Q: What surface does the binder cover on this target, an N-acetylmuramoyl-L-alanine amidase from Bacteroidota?

The target sequence, possibly a single domain, is: MKRVWWIVAALTALAIGGTMTTIKIDNIVASLPKGKGAYKRRTLSSITGIVVHHSAADSGTPTAIANYHISRGWPGIGYHFVISPDGTVNQTNDLESISYHVGYYNTTYVGICLIGHLSKHPPTPLQMDSLRGVIKHVKSTVGKELVVKGHRDLAATECPGNMMDLKKI

The starting binder, a nanobody numbered sequentially along its chain, is: EVKLVESGGGLVQPGGSLRLSCAASGSISEIENVGWYRQTPGKQRDLVADISRSGRTLYGDSVKGRFTISRDNTKNTVYLQMNSLKPEDTAVYYCYGYEQPGLNYWGQGTQVTVSS

A model of the two together, with the target as the first chain:
């Protein structure tokens, strides 16, 4: 099996073929604060959708969100990805974690949180580019089409803010 | 801590109406979202209706225009008015409460059967 060179060429081809993104995802799962217990686990095949959230605050970090969720008794941060206003993407949970972000739908949805109060202003262009890139990344990793929804599509909430236009994804 | 108990299920003819009630053992005014899910055997629970503390509502597509959710915080009760019932509405209906992210409460369910 001496096709490691083809793996490099395949990564280039995959980058051309639809996962061609300049998106950088900083996986920080191991370095984030943890609370008591652990989230329940799921298989990748059980994932059917992606849900978009906002933090409803224009400042914050994945660590700050993790500490807040831990103070509520949670095992850790509830989102799988956090996107900062400058477009920085942090992966904050493994996709197999049934983390807390959307109630009953936690079992089948991946949660992506944009830092910002998106009822007061739209996401930055960098955040939108990153969101599109993360969505493609998740679909590729799960290996199937996934529905993309806002939190308000799954629960009676204003999240992810009325200035987050889901049609522009 | 919060216990949710459903009532008002039963057998009804197509085109008929039922009103489901969900009584809470604690104050529902502290619960961010309360609502109803339904389940048929072998399937996941589907959203029927959800209502926030502020009164914002969300309905499943198949029930929009036929079902109305309300909450009465003084009676610690959530209601689901179900009109123009169809055989496809046959399911176990679960009351659901979401106090904070990660803190969910479920009732034991009530059967609704729409059949002639």
């Amino acid at each position: 099996m001496k096709r490691v060179w083809w793996i490099v060429a395949a990564l280039t081809a995959l980058a051309i073929g639809g996962t061609m993104t300049t998106i950088k995802i900083d996986n920080i799962v191991a370095s984030l604060p943890k609370g008591k217990g652990a989230y329940k686990r799921r298989t990748l095949s059980s994932i059917t959708g992606i849900v978009v959230h906002h933090s409803a605050a224009d400042s914050g970090t994945p660590t700050a969100i993790a500490n807040y969720h831990i103070s509520r008794g949670w095992p850790g941060i509830g989102y799988h990805f956090v996107i900062s206003p400058d477009g920085t993407v942090n992966q904050t949970n493994d996709l197999e974690s049934i983390s807390y972000h959307v109630g009953y739908y936690n079992t089948t949805y991946v949660g992506i949180c944009l830092i910002g109060h998106l009822s007061k202003h739209p996401p930055t262009p960098l955040q939108m580019d990153s969101l599109r890139g993360v969505i493609k990344h998740v679909k590729s990793t799960v290996g199937k089409e996934l529905v993309v929804k806002g939190h308000r599509d799954l629960a009676a909430t204003e999240c992810p803010g009325n200035m987050m236009d889901l049609k522009k994804i | 801590e919060v216990k949710l108990v459903e009532s008002g299920g039963g057998l009804v003819q197509p085109g008929g109406s039922l009103r489901l009630s969900c009584a809470a053992s604690g104050s529902i005014s502290e619960i961010e979202n309360v609502g109803w899910y339904r389940q048929t055997p072998g399937k996941q629970r589907d959203l029927v209706a959800d209502i926030s503390r502020s009164g914002r509502t969300l309905y499943g597509d198949s029930v929009k225009g036929r079902f109305t959710i309300s909450r009465d915080n003084t009676k610690n009760t959530v209601y689901l008015q179900m009109n123009s019932l169809k055989p496809e509405d046959t399911a176990v209906y679960y009351c659901y409460g979401y106090e904070q992210p990660g803190l969910n409460y479920w009732g034991q369910g009530t059967q609704v059967t729409v059949s002639s």

A: It covers a patch of loops and helices, including target W74, G103 to Y105, and L154 to E158. All structures here are computer models, and effects on binding are predicted from them, not measured. Each design is made from, and compared with, the best so far, called the parent.

Q: What does I31F+Q100F+P101R do?

A: In CDR1, I31 has no steady contact. In CDR3, Q100 grazes target R72, while P101 rests on target W74 and hydrogen-bonds to it through the backbone. Predicted binding is greatly improved, and this becomes the parent. F100 packs against target R72 and makes backbone hydrogen bonds to R72 and W74. R101 keeps its backbone bond without the packing, and F31 stays out of steady contact. Better anchoring of CDR3 may explain the gain, though no change is isolated.

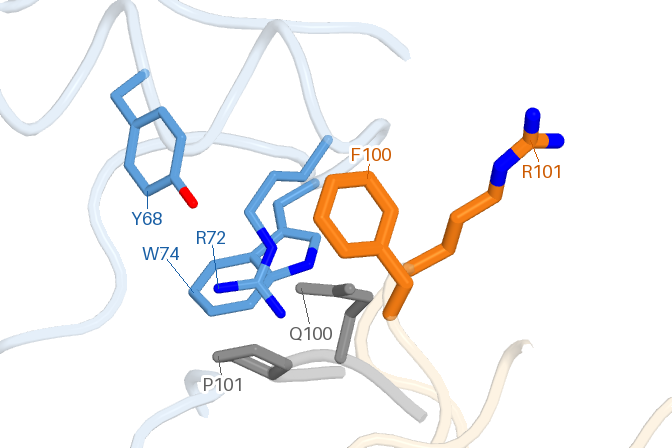
Q100F+P101R beside target Y68, R72 and W74, with old side chains gray, new ones orange and target residues blue. Throughout, dashed lines are the polar contacts of just the one model drawn; the text follows the consensus of the predictions, so the two can differ.

Q: How about L58I+G102L?

A: L58, in CDR2, lies against target L154, A155 and A156, while G102, in CDR3, skims target W74 and Y100. The pair is predicted to be severely damaging. No reliable pose emerges, so contacts cannot explain it, though replacing glycine may restrict the loop's shape.

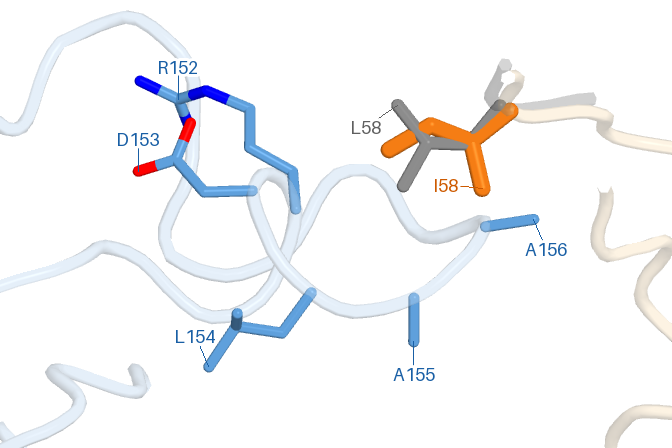
L58I beside target R152 to A156.

Q: And N33D+S52G+F100Y?

A: N33, in CDR1, hydrogen-bonds to the backbone of target A156, S52 in CDR2 packs against that alanine, and F100 holds target R72 and W74. Predicted binding is reduced. The new tyrosine keeps the phenylalanine's contacts, but D33 only brushes target A155, and G52 hardly reaches A156. Aspartate lacks asparagine's hydrogen-bond donor and glycine has no side chain, so a looser hold on this loop is the likely cost.

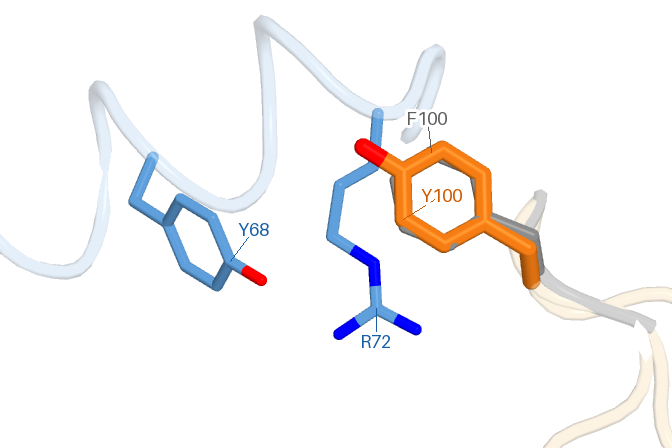
F100Y beside target Y68 and R72.

Q: What happens with L58I+F100L?

A: L58 covers target L154 to A156, and F100 lays its ring against target R72. This design is computed to be strongly unfavorable. I58 trades target L154 for D153, while L100 keeps the backbone bonds but loses the packing. A flat ring may suit arginine better, and isoleucine's branching may fit less well, but the effects are not separated.

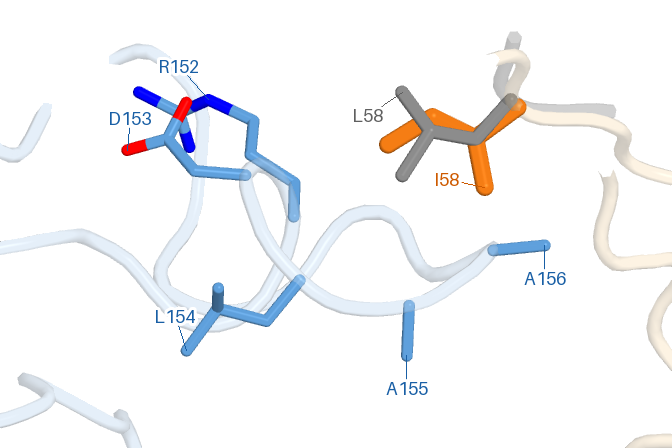
L58I with target D153, L154, A155 and A156.

Q: How does E32L+L58M+R101F fare?

A: E32, in CDR1, lightly touches target R72, L58 sits on target L154 to A156, and R101 has its backbone bond to target W74. Predicted binding is sharply reduced. The binder cannot be placed with confidence, leaving the cause open. Swapping charged residues for greasy ones may suit this edge poorly.

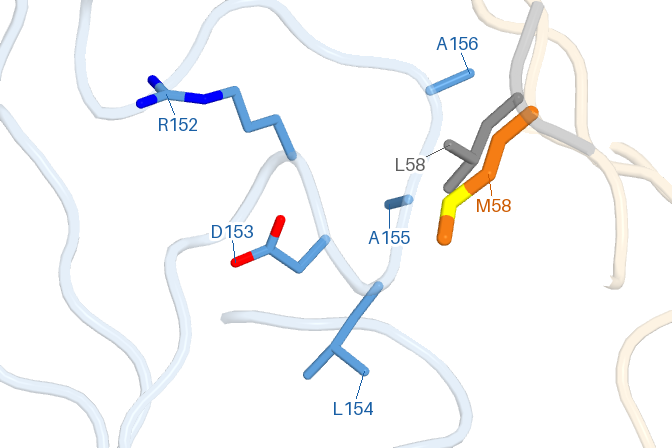
L58M beside target R152 to A156.

Q: What about D50G+R101E+G102S?

A: D50, in CDR2, packs against target A156 and hydrogen-bonds to its backbone. R101 bonds to target W74, which G102 grazes along with Y100. Together the changes are predicted to be very damaging. There is no dependable pose to inspect, but glycine cannot supply D50's side-chain contacts, which may contribute.

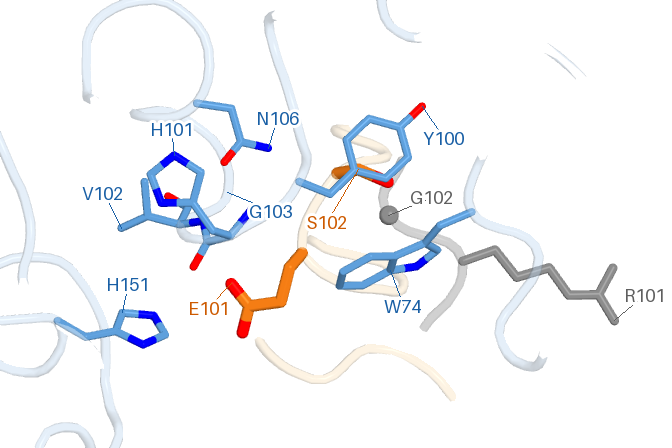
R101E+G102S laid onto the parent's pose, near target W74, Y100, H101 and G103.

Q: What is predicted for G102Y+N104L?

A: Both CDR3 residues make only glancing contact, G102 with target W74 and Y100, and N104 with target G103 and Y104. The result is computed to be highly unfavorable. Both new side chains pack against those neighbors, but binder Y96 loses its hydrogen bond and packing with target Y104. The added bulk seems to displace a more valuable contact.

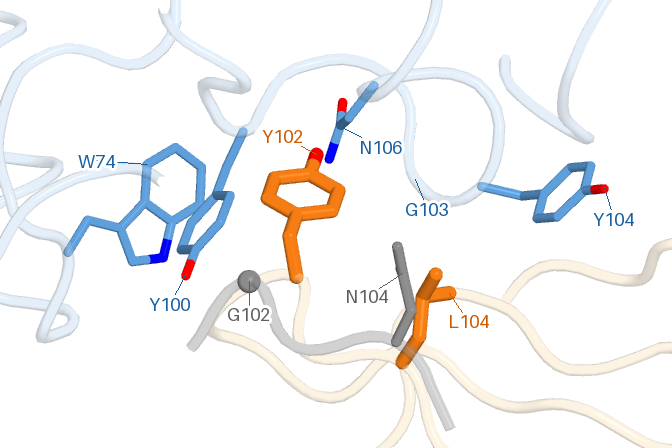
G102Y+N104L among target W74, Y100, G103 and Y104.

Q: And L58Y+L103P?

A: L58 rests on target L154 to A156, and L103, in CDR3, just reaches target Y100. Predicted binding is greatly reduced, with no trustworthy pose. Tyrosine might crowd its site, or proline might distort CDR3, but both ideas are conjecture.

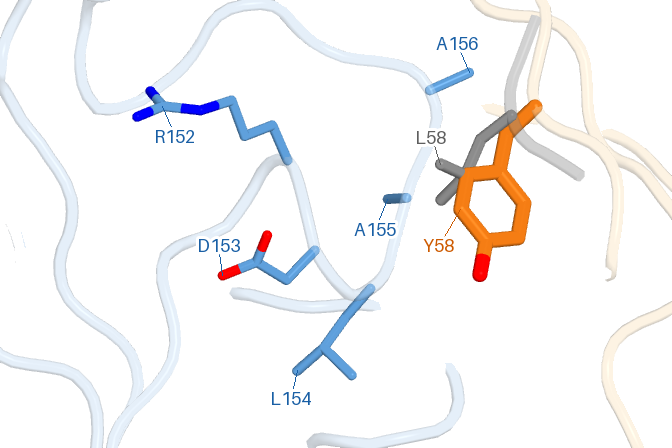
L58Y beside target R152 to A156.

Q: What does D50W+Y96T do?

A: D50 and Y96 pack against target A156 and Y104 respectively, each also bonding to its partner's backbone. Replacing both is predicted to be severely damaging. The model finds no convincing placement. Tryptophan may be too large and threonine too short to preserve those interactions.

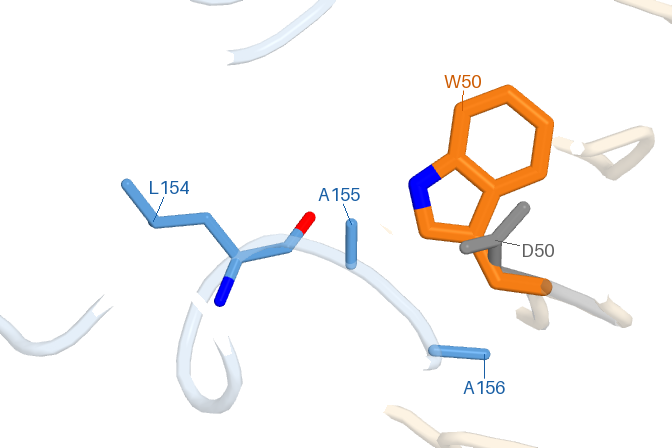
D50W laid onto the parent's pose, near target L154, A155 and A156.

Q: How about Y96W+G102T?

A: Y96 holds target Y104 by packing and a hydrogen bond, while G102 skims target W74 and Y100. This pair is computed to be strongly unfavorable. W96 scarcely meets target Y104, and T102 has no steady contact. Binder L103 gains packing against target Y100, but R101 loses its bond to target W74. CDR3 probably shifts, and an aromatic ring alone may not replace tyrosine.

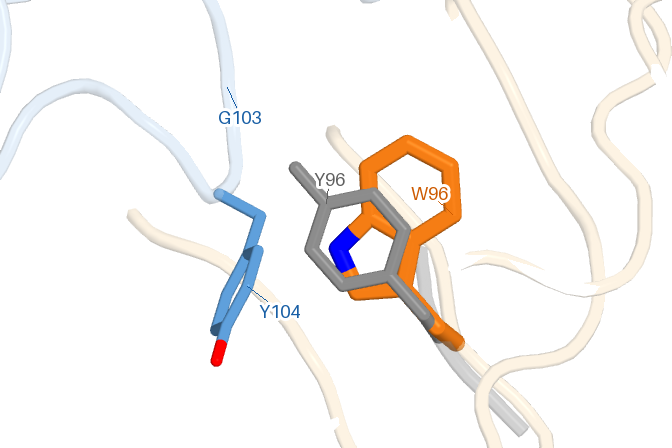
Y96W beside target G103 and Y104.

Q: What comes of I51L+S52W+G102I?

A: I51, in CDR2, brushes target A156, S52 sits against it, and G102 lightly meets target W74 and Y100. Predicted binding is much reduced. The pose is too uncertain to give contacts, although large side chains replacing serine and glycine could cause crowding.

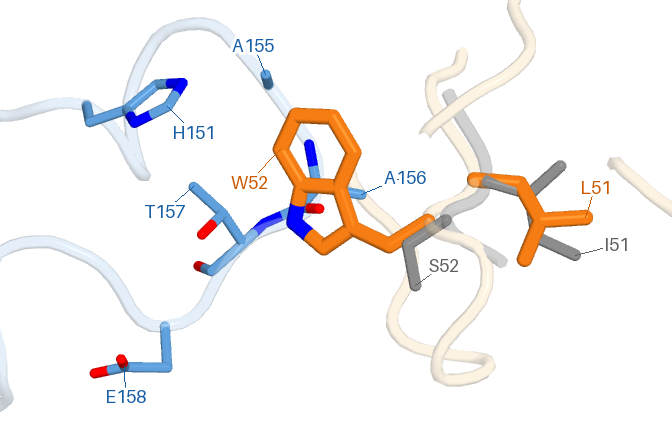
I51L+S52W laid onto the parent's pose, near target H151 and A155 to E158.

Q: And N33D+D50R?

A: N33 and D50 both hydrogen-bond to the backbone of target A156. The combination is predicted to be highly damaging, and no reliable pose results. Backbone bonds need well-placed donors and acceptors, which these changes in charge and length plausibly upset.

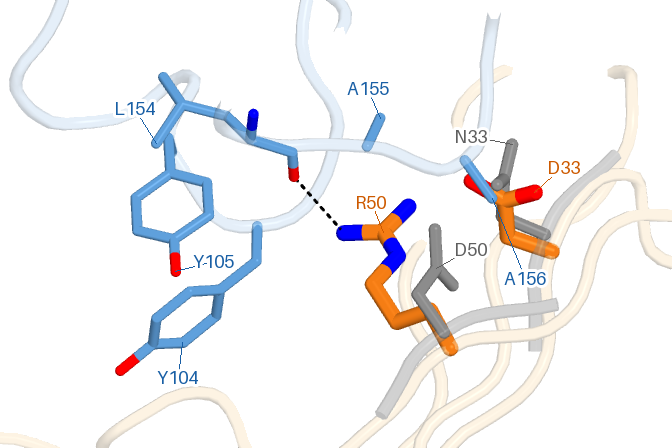
N33D+D50R near target Y104, Y105 and L154 to A156.

Q: How does I51S+L58T+Y98L compare?

A: I51 grazes target A156, L58 spans target L154 to A156, and Y98, in CDR3, lies on target G103. The design is computed to be unfavorable. S51 and L98 keep similar contacts, but T58 no longer packs against target L154. That lost hydrophobic contact may matter, though the other changes could share the cost.

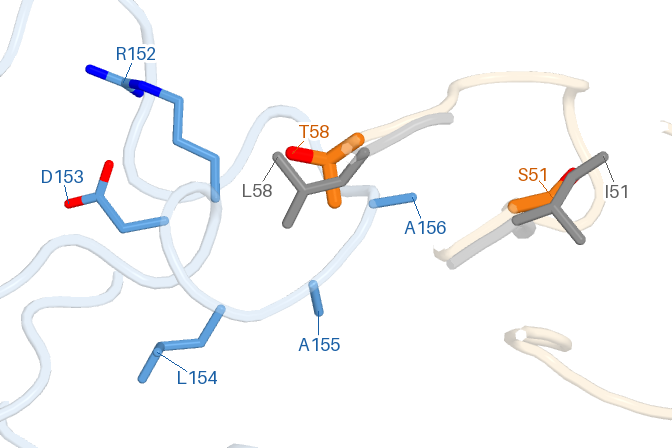
I51S+L58T beside target R152 to A156.

Q: What about I28L+E99T?

A: Neither I28 in CDR1 nor E99 in CDR3 touches the target steadily. The pair is predicted to be advantageous, and this design becomes the parent. L28 and T99 make no steady contact either, so their contacts do not explain the gain. An indirect effect on loop shape or charge is possible.

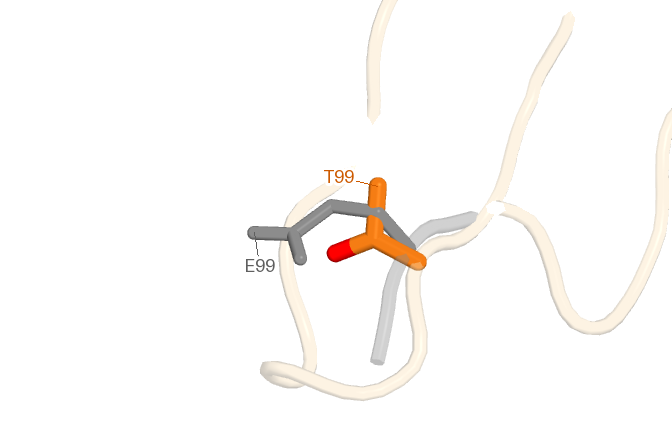
E99T, with no target residue close enough to be drawn.

Q: What happens with N33Y+T57Y+R101Y?

A: N33 bonds to the backbone of target A156, T57 in CDR2 brushes that residue, and R101 has a backbone bond to target W74. Predicted binding is greatly reduced. Y33 packs against target A155 and A156 without the hydrogen bond, Y57 still only brushes A156, and Y101 merely grazes target R72, W74 and Y100. The new packing apparently cannot repay the lost bonds.

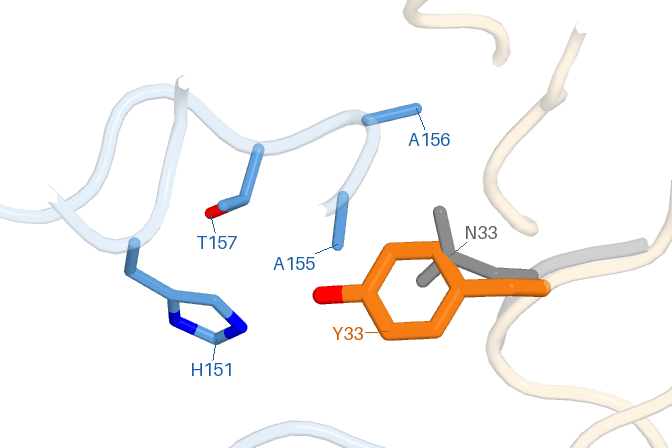
N33Y beside target H151, A155, A156 and T157.

Q: Which design is best overall?

A: The one carrying I28L+I31F+E99T+Q100F+P101R. Its predicted binding is greatly improved over the start, and its interface is modelled with confidence.

Its sequence is: EVKLVESGGGLVQPGGSLRLSCAASGSLSEFENVGWYRQTPGKQRDLVADISRSGRTLYGDSVKGRFTISRDNTKNTVYLQMNSLKPEDTAVYYCYGYTFRGLNYWGQGTQVTVSS

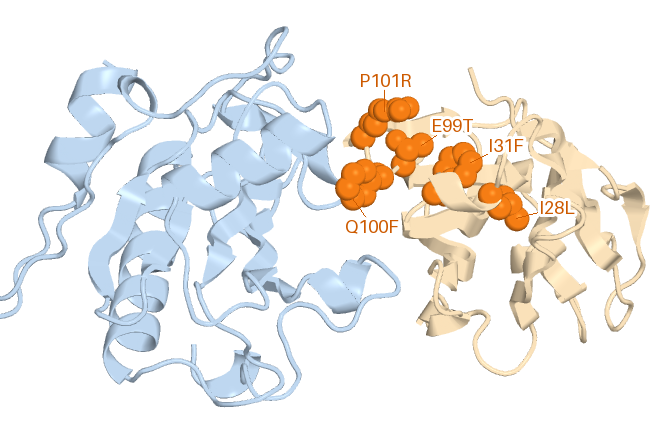
The final complex, target pale blue and binder pale orange, with side chains that differ from the start as orange spheres.

Q: What does this target want from a binder?

A: The predictions favor compact polar side chains around target A156, with binder N33 and D50 bonding to its backbone and S52 packed close. Alongside, they favor leucine at binder 58, reaching target L154, while R56 forms a salt bridge with target E158.

Around target G103 to Y105, the modelled interface is aromatic: binder Y96 with its hydrogen bond, Y98, and framework Y37 and W106, the last two untested by any change. At target R72 and W74, the predictions favor backbone bonds from binder 100 and 101, with an aromatic ring at 100. In the final model, binder E32 also forms a salt bridge with target R72.

They disfavor trading hydrogen bonds for bulk, and every design replacing binder L58 or G102 fares worse. Those changes always come with others, so these are patterns, not isolated effects.